# Mutations in a nanobody against a peptidoglycan-binding protein from Nostocales

The target was a peptidoglycan-binding protein from Nostocales, possibly a single domain of it: MTNVPPTLRLGMSGSYVERLQKELSERGYKLGPNGIDGNFDEYTENAVKEFQKDNNLTVDGVVAAETGPKLGASLA

The starting binder was this nanobody, numbered sequentially along its chain: QLQLVESGGGLVQAGGSMRLSCAASGTISHYLVGWHRQAPGKQRELVAKIGERYGRYDDSVKGRFTISRDNTKNTVYLQMNSLKVEDTAVYYCAADPMFGPQYEYWGQGTQVTVSS

Predicted complex (target, then binder):
């Protein structure tokens, strides 16, 4: 099994969430008032859902094997 | 309070090109800036939005429209190529703070009419 980033979802935190938030903001998706803070909050979940809609992915607000690679190598 | 003024709209023949400009009254570097359009009898729809680095596009305009920004001029552009009659609409510029629940700012719109 290749190493992949952990599945990211509402309630998680850490450096992978910071990476996710940066990638979303660079691509024009709005984050919450605390910005790129490493906390997967409801704003981050909504941004993921909007990204998923725009890329014809499963719209579940979860960054895993389907969504992660679309956001860049650091989340592949 | 950020004010936005669109320009560059008008009449263009199908297959033609047009560039819209959105001039802001202040610094836009911390904003997502986008173009929306509203055709008669239709809901306003997002056309393109640009973040810090990349633009994202509605499927109907991918490969034909390009959004870009020049933060030193506080201006965002929409380059529209291979225009179709269905692109006819009032085009609105909107600025949305990248972070937080701050209010979205809107321009007054510029008419784009594509004739066959």
């Amino acid at each position: 099994m290749t190493n992949v980033p952990p599945t990211l979802r509402l309630g998680m935190s850490g450096s992978y969430v910071e990476r996710l938030q940066k990638e979303l903001s660079e691509r024009g998706y709005k984050l919450g008032p605390n910005g790129i803070d490493g906390n997967f909050d409801e704003y981050t979940e909504n941004a993921v859902k909007e990204f998923q809609k725009d890329n014809n992915l499963t719209v579940d607000g979860v960054v895993a094997a389907e969504t992660g690679p679309k956001l860049g190598a650091s989340l592949a | 309070q950020l004010q936005l003024v669109e320009s560059g709209g008008g009449l263009v023949q199908a297959g033609g090109s047009m560039r819209l400009s959105c001039a802001a009254s202040g610094t836009i570097s911390h904003y997502l800036v986008g173009w929306h359009r509203q055709a008669p009898g239709k809901q306003r729809e997002l056309v393109a939005k640009i973040g810090e680095r990349y633009g994202r596009y509605d499927d109907s305009v991918k490969g034909r429209f390009t959004i870009s920004r020049d933060n030193t001029k506080n201006t965002v552009y929409l380059q529209m190529n291979s225009l179709k009659v269905e692109d006819t609409a009032v085009y609105y510029c909107a600025a949305d703070p990248m972070f937080g629940p701050q209010y979205e700012y809107w321009g007054q719109g510029t008419q784009v009419t594509v004739s066959s």

All structures and binding effects were predicted by computation, and none was measured experimentally.

## Tyr54Asn

The Tyr54Asn candidate scored below the starting design, which served as the initial template, the running best on which mutations were made. In CDR2, Tyr54 had rested against target Glu26 and Arg27 and shared a backbone hydrogen bond with Glu26. With asparagine, the binder could not be placed reliably, suggesting that the ring helped to seat it.

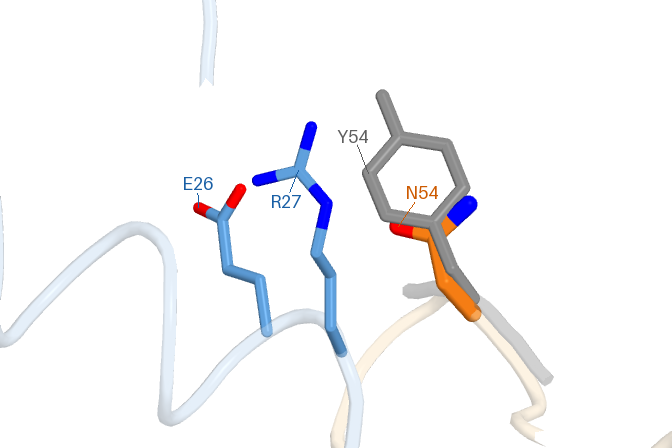
Tyr54Asn beside target Glu26 and Arg27, with the old side chain gray, the new one orange and target residues blue. The close-ups each come from a single predicted structure, whose polar contacts are dashed; the discussion ignores those that don't recur across predictions.

## Gly51Trp, Glu52Leu and Met98Leu

Combining Gly51Trp, Glu52Leu and Met98Leu caused a large predicted loss. Binder Gly51 had skimmed target Ser25 through Gly28, while binder Glu52 lay against target Glu26 and Met98 bonded through its backbone to target Leu31. No dependable complex emerged. Tryptophan may have crowded the target, but its effect was not isolated.

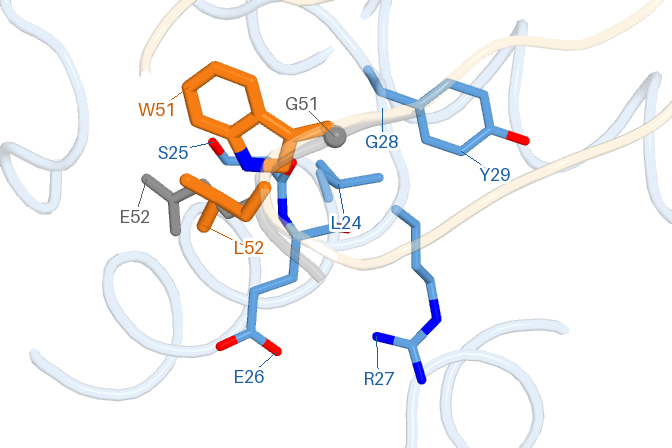
Gly51Trp and Glu52Leu overlaid on the earlier pose, beside target Leu24 through Tyr29.

## Tyr54Asp

The predicted effect of Tyr54Asp was negative. A carboxylate could in principle pair with target Arg27, yet the binder's position became uncertain. Like asparagine, aspartate probably offered too little surface to replace the ring against target Glu26 and Arg27.

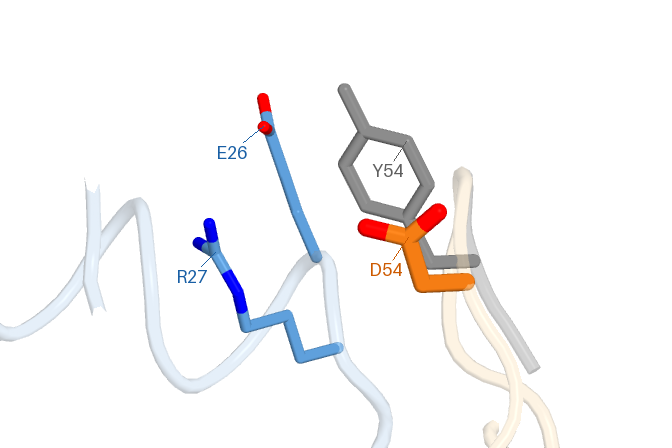
Tyr54Asp beside target Glu26 and Arg27.

## Phe99Leu

Phe99Leu gave a predicted gain and became the template. In CDR3, phenylalanine had contacted target Leu31, Gly35 and Ile36, whereas leucine met target Asn34. Binder Met98 lost its backbone bond, but binder Glu52 gained hydrogen bonds to target Ser25 and the Glu26 backbone and escaped the nearby negative charge of Glu26. The benefit may therefore have come from better seating of CDR2.

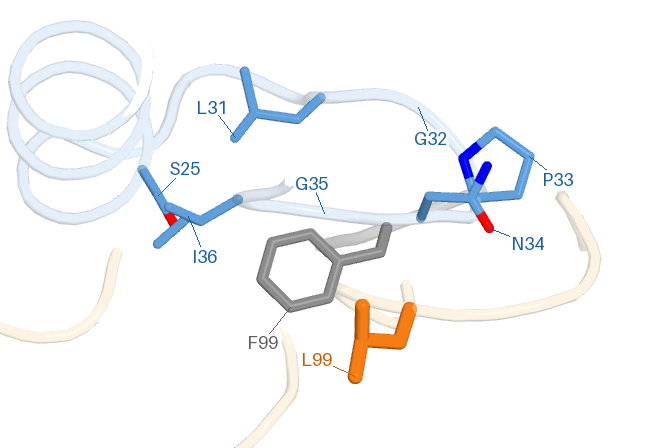
Phe99Leu with target Ser25 and Leu31 through Ile36.

## Gln102Asp with Leu99

Gln102Asp made the modelled interaction much weaker. In CDR3, glutamine had hydrogen-bonded to target Lys30 and leaned on target Pro33. Aspartate formed a salt bridge with Lys30 instead, and binder Arg56 gained one with target Glu50, but binder Glu52 lost its new hydrogen bonds. The added charge pairs apparently could not offset the poorer fit.

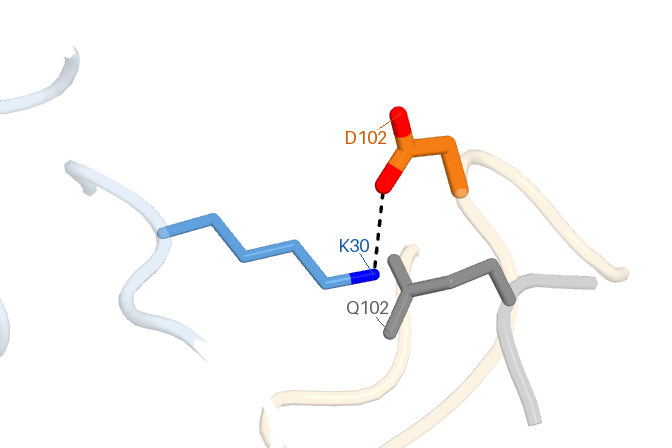
Gln102Asp near target Lys30, with the old binder overlaid on the new pose.

## Tyr54Glu

The Tyr54Glu candidate scored far below the template. No convincing bound arrangement replaced the one in which tyrosine had contacted target Glu26 and Arg27. Beyond removing the ring, glutamate may have introduced repulsion from Glu26.

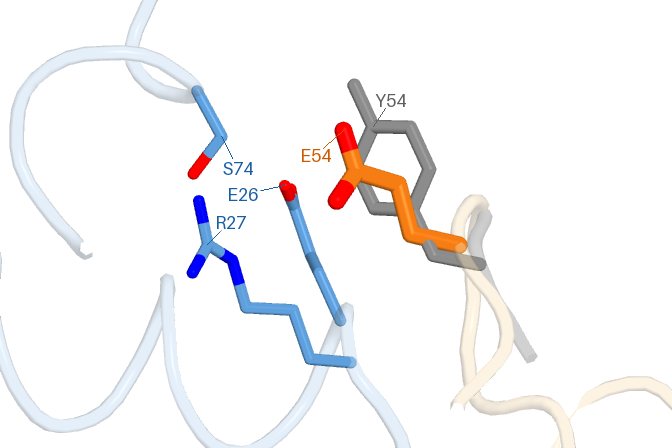
Tyr54Glu with target Glu26, Arg27 and Ser74.

## Tyr54Phe, Leu99Tyr and Gln102Asp

Together, Tyr54Phe, Leu99Tyr and Gln102Asp produced a predicted loss. Phe54 preserved tyrosine's contacts, and Tyr99 lay against target Leu31, Pro33 and Gly35. However, Asp102 only grazed target Lys30 and Tyr43, and binder Glu52 lost its bonds to target Ser25 and Glu26. The loss was milder than with Gln102Asp alone, although neither accompanying mutation could be credited from this comparison.

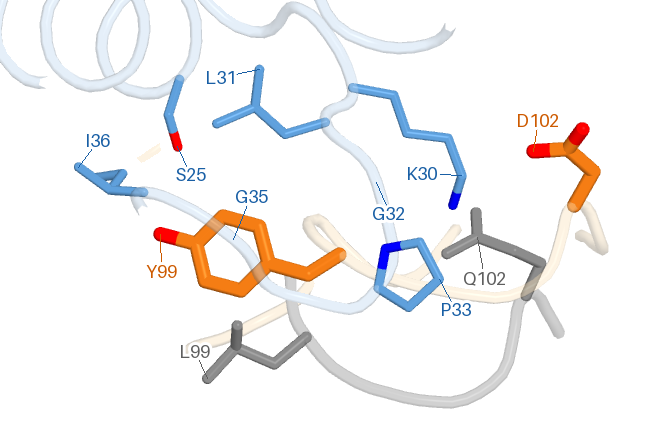
Leu99Tyr and Gln102Asp with target residues including Lys30, Leu31, Pro33 and Gly35.

## Leu99Tyr

On its own, Leu99Tyr scored above the template and was carried forward. Tyrosine exchanged leucine's contact with target Asn34 for light touches on target Gly32, Pro33 and Gly35. Binder Leu32 newly reached target Tyr29 and binder Gln102 reached target Gly32, while binder Pro97 lost a backbone hydrogen bond to target Lys30. Any benefit from packing thus seemed indirect.

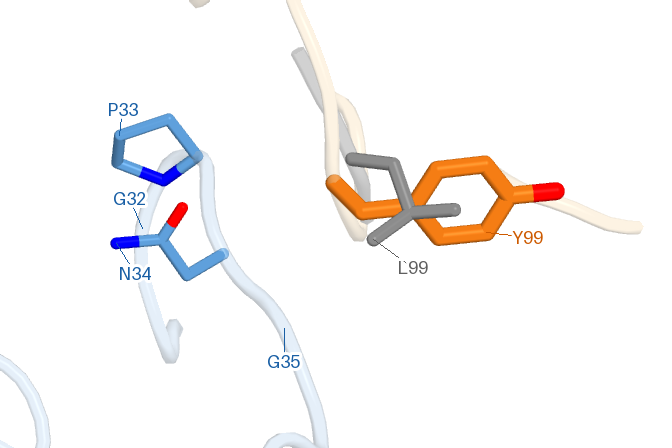
Leu99Tyr beside target Gly32 through Gly35.

## Tyr54Arg

Tyr54Arg had a strongly negative predicted effect. Arginine kept the backbone bond to target Glu26 but no longer packed against that residue, and it brought a positive charge close to target Arg27. Binder Glu52 also lost its hold on target Ser25. Repulsion plausibly compounded the loss of the ring.

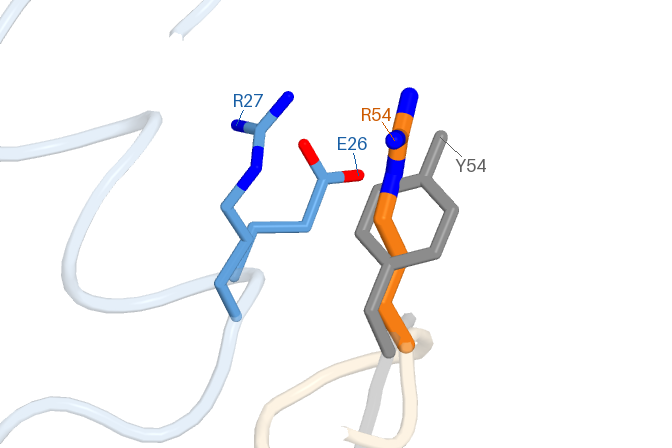
Tyr54Arg beside target Glu26 and Arg27.

## Gln102Asp with Tyr99

On the Tyr99 template, Gln102Asp again brought a large predicted loss. Glutamine's hydrogen bond to target Lys30 and packing against target Gly32 and Pro33 gave way to marginal contact with target Lys30 and Tyr43. Binder Pro97 and Met98 recovered backbone bonds, but binder Glu52 lost its bonds to target Ser25 and Glu26. Aspartate was probably too short to do both of glutamine's jobs.

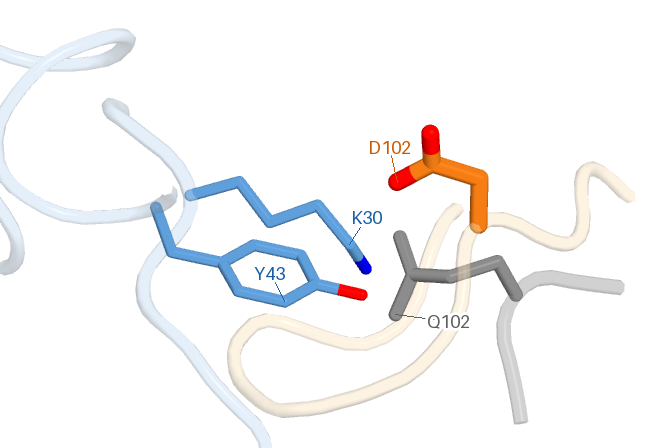
Gln102Asp near target Lys30 and Tyr43, with the old binder overlaid on the new pose.

## Arg53Tyr

With Arg53Tyr in CDR2, the modelled interaction became much weaker. Tyrosine retained arginine's backbone bond and packing with target Glu26. However, binder Leu32 left target Tyr29, and binder Glu52 left target Ser25 and sat near the like charge of Glu26. Arginine's positive charge may have made the two neighbouring glutamates easier to accommodate.

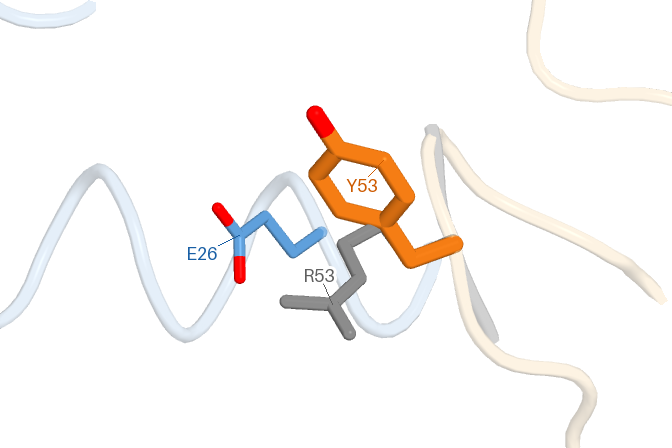
Arg53Tyr beside target Glu26.

## Gly51Lys, Tyr99Ser and Gln102Tyr

The candidate carrying Gly51Lys, Tyr99Ser and Gln102Tyr scored far below the template. It had no reliable placement, so no new contacts could be assigned. Crowding near target Ser25 through Gly28, removal of the ring beside target Pro33 and loss of glutamine's bond to target Lys30 were all possible causes.

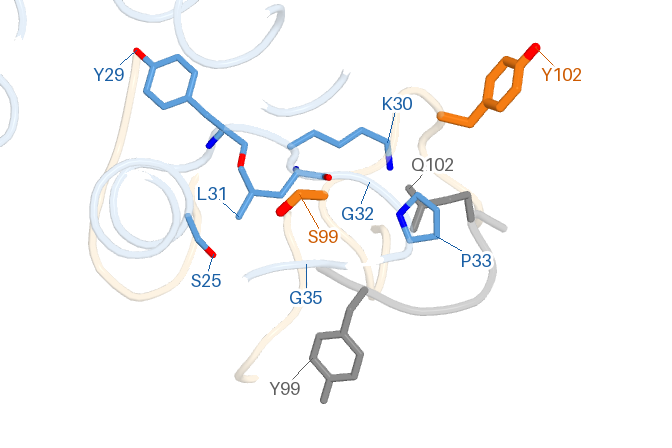
Gln102Tyr and Tyr99Ser overlaid on the earlier pose, with target residues including Lys30 through Pro33.

## Ile50Thr

Ile50Thr led to a large predicted loss. Both isoleucine and threonine merely brushed target Gly28, so direct contacts did not explain the result. Binder Glu52 lost its bonds to target Ser25 and Glu26, suggesting that the larger, hydrophobic isoleucine supported the shape of CDR2.

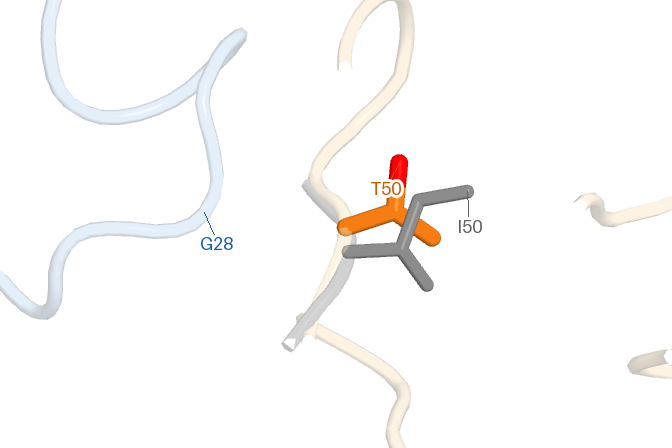
Ile50Thr beside target Gly28.

## Asp96Tyr

The predicted effect of Asp96Tyr in CDR3 was strongly negative. Tyrosine still lay against target Lys30 but could not reproduce aspartate's salt bridge. Binder Gln102 also lost its hydrogen bond to that lysine, and binder Leu32 parted from target Tyr29. Packing alone appeared to be a poor substitute for pairing the lysine's charge.

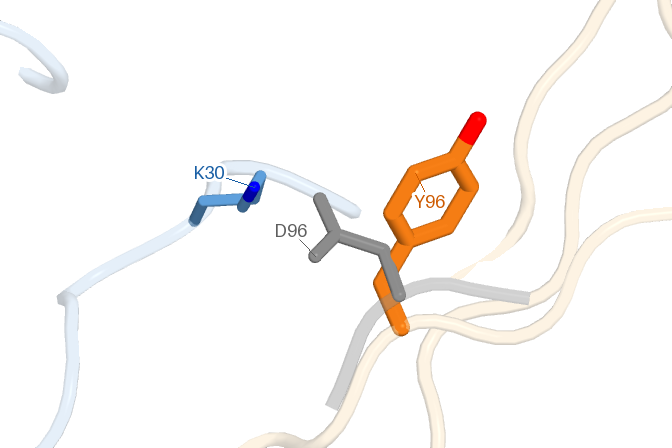
Asp96Tyr beside target Lys30.

## Gly51Leu, Arg53Asn and Arg56Pro

Gly51Leu, Arg53Asn and Arg56Pro together greatly weakened the modelled interaction. Binder Arg56 had hydrogen-bonded to the target Gly28 backbone, packed against target Gly28 and Tyr29, and formed a salt bridge with target Asp54. The candidate yielded no trustworthy complex. Added bulk, lost positive charges or proline's backbone constraint could each have disrupted CDR2.

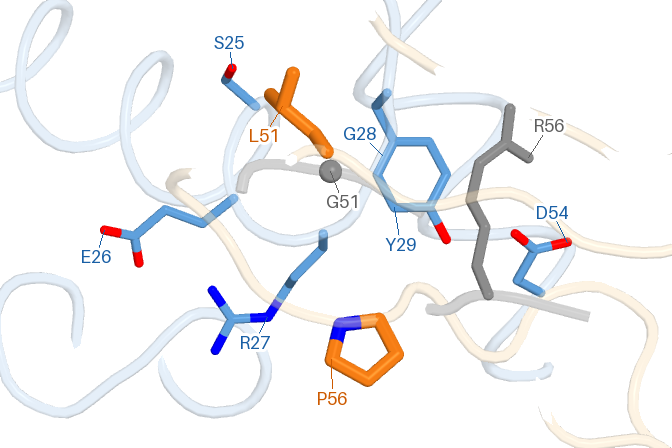
Arg56Pro and Gly51Leu overlaid on the earlier pose, with target Ser25 through Tyr29 and Asp54.

## Gly51Ser, Tyr54Gln and Arg56Met

Gly51Ser, Tyr54Gln and Arg56Met jointly scored far below the template. The binder shifted, with Ser51 and Gln54 hydrogen-bonding to target Glu26 and binder Arg53 pairing with target Glu23. Met56 rested on target Arg27 in place of arginine's contacts with target Gly28, Tyr29 and Asp54. The new bonds apparently did not compensate, though no single mutation could be blamed.

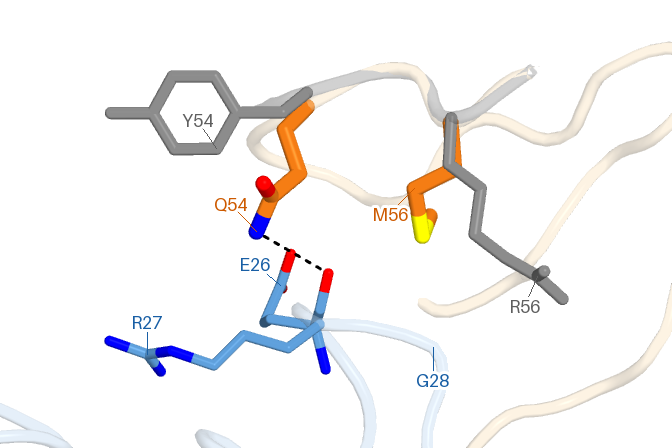
Arg56Met and Tyr54Gln near target Glu26 through Gly28, with the old binder overlaid on the new pose.

## Glu52Asp, Asp96Glu and Gln102Asp

Combining Glu52Asp, Asp96Glu and Gln102Asp gave a large predicted loss. Asp52 still touched target Glu26 but lacked glutamate's hydrogen bonds, while Glu96 and Asp102 scarcely reached target Lys30. Side-chain length seemed to matter even where charge was conserved, although Gln102Asp had already caused a large loss by itself.

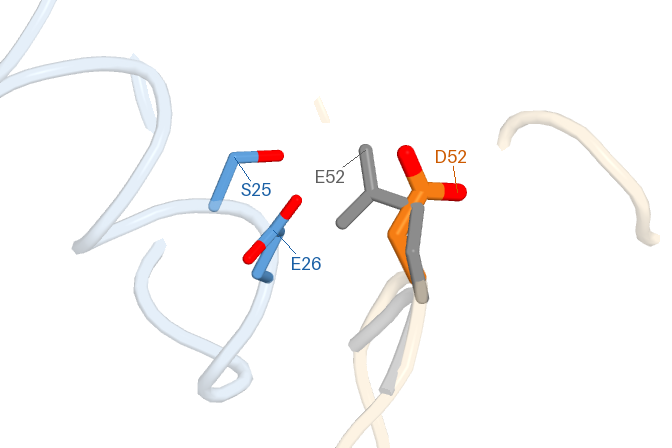
Glu52Asp beside target Ser25 and Glu26.

## Leu32His, Val33Leu and Tyr99His

With Leu32His, Val33Leu and Tyr99His, the modelled interaction became stronger, and all three were retained. In CDR1, Leu32 had contacted target Gly28, Tyr29 and Lys30. Histidine instead hydrogen-bonded to the side chain and backbone of target Ser25 and packed against Ser25 and Gly28. Binder position 33 still made no steady contact, His99 touched the target as lightly as tyrosine had, and binder Asp96 lost its packing on target Lys30 but kept the salt bridge. The His32 bonds offered a plausible explanation, but no candidate isolated them.

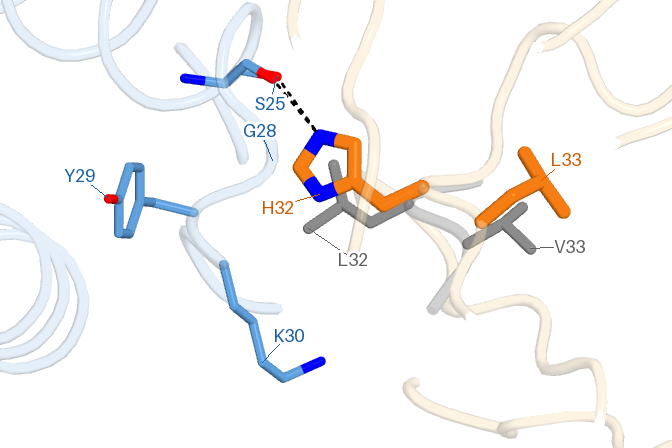
Leu32His and Val33Leu with target Ser25, Gly28, Tyr29 and Lys30.

## The resulting design and the target's preferences

The best design carried Leu32His, Val33Leu and Phe99His and scored far above the start: QLQLVESGGGLVQAGGSMRLSCAASGTISHYHLGWHRQAPGKQRELVAKIGERYGRYDDSVKGRFTISRDNTKNTVYLQMNSLKVEDTAVYYCAADPMHGPQYEYWGQGTQVTVSS

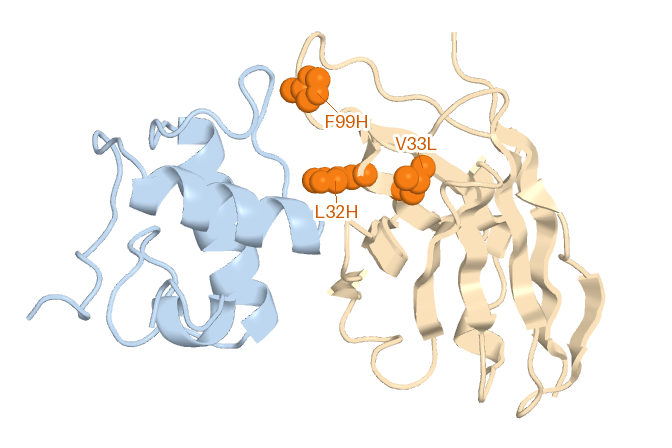
The final complex, with the target pale blue, the binder pale orange and side chains that differ from the start as orange spheres.

The predictions favored a binder that gripped the target's helix end at Ser25 through Arg27 and the loop that followed. CDR2 supplied backbone hydrogen bonds to target Glu26, a glutamate at position 52 long enough to reach target Ser25, a positive Arg53 beside target Glu26 and an aromatic ring at position 54. Binder Arg56 linked target Gly28, Tyr29 and Asp54, while framework Lys62 bonded to the backbone of that aspartate. In CDR1, the best design offered target Ser25 another hydrogen-bonding partner in His32.

In CDR3, the predictions favored a short, acidic Asp96 and a neutral Gln102 around target Lys30, with the binder's Gly100 backbone bonded to target Pro33. Binder position 99 accepted several side chains and did not need extensive packing. The predictions disfavored charged or small polar residues at binder position 54, aspartate at 102, threonine at 50 and tyrosine in place of the charges at 53 and 96. Every candidate that replaced binder Gly51 also scored far below its template, although always alongside other mutations.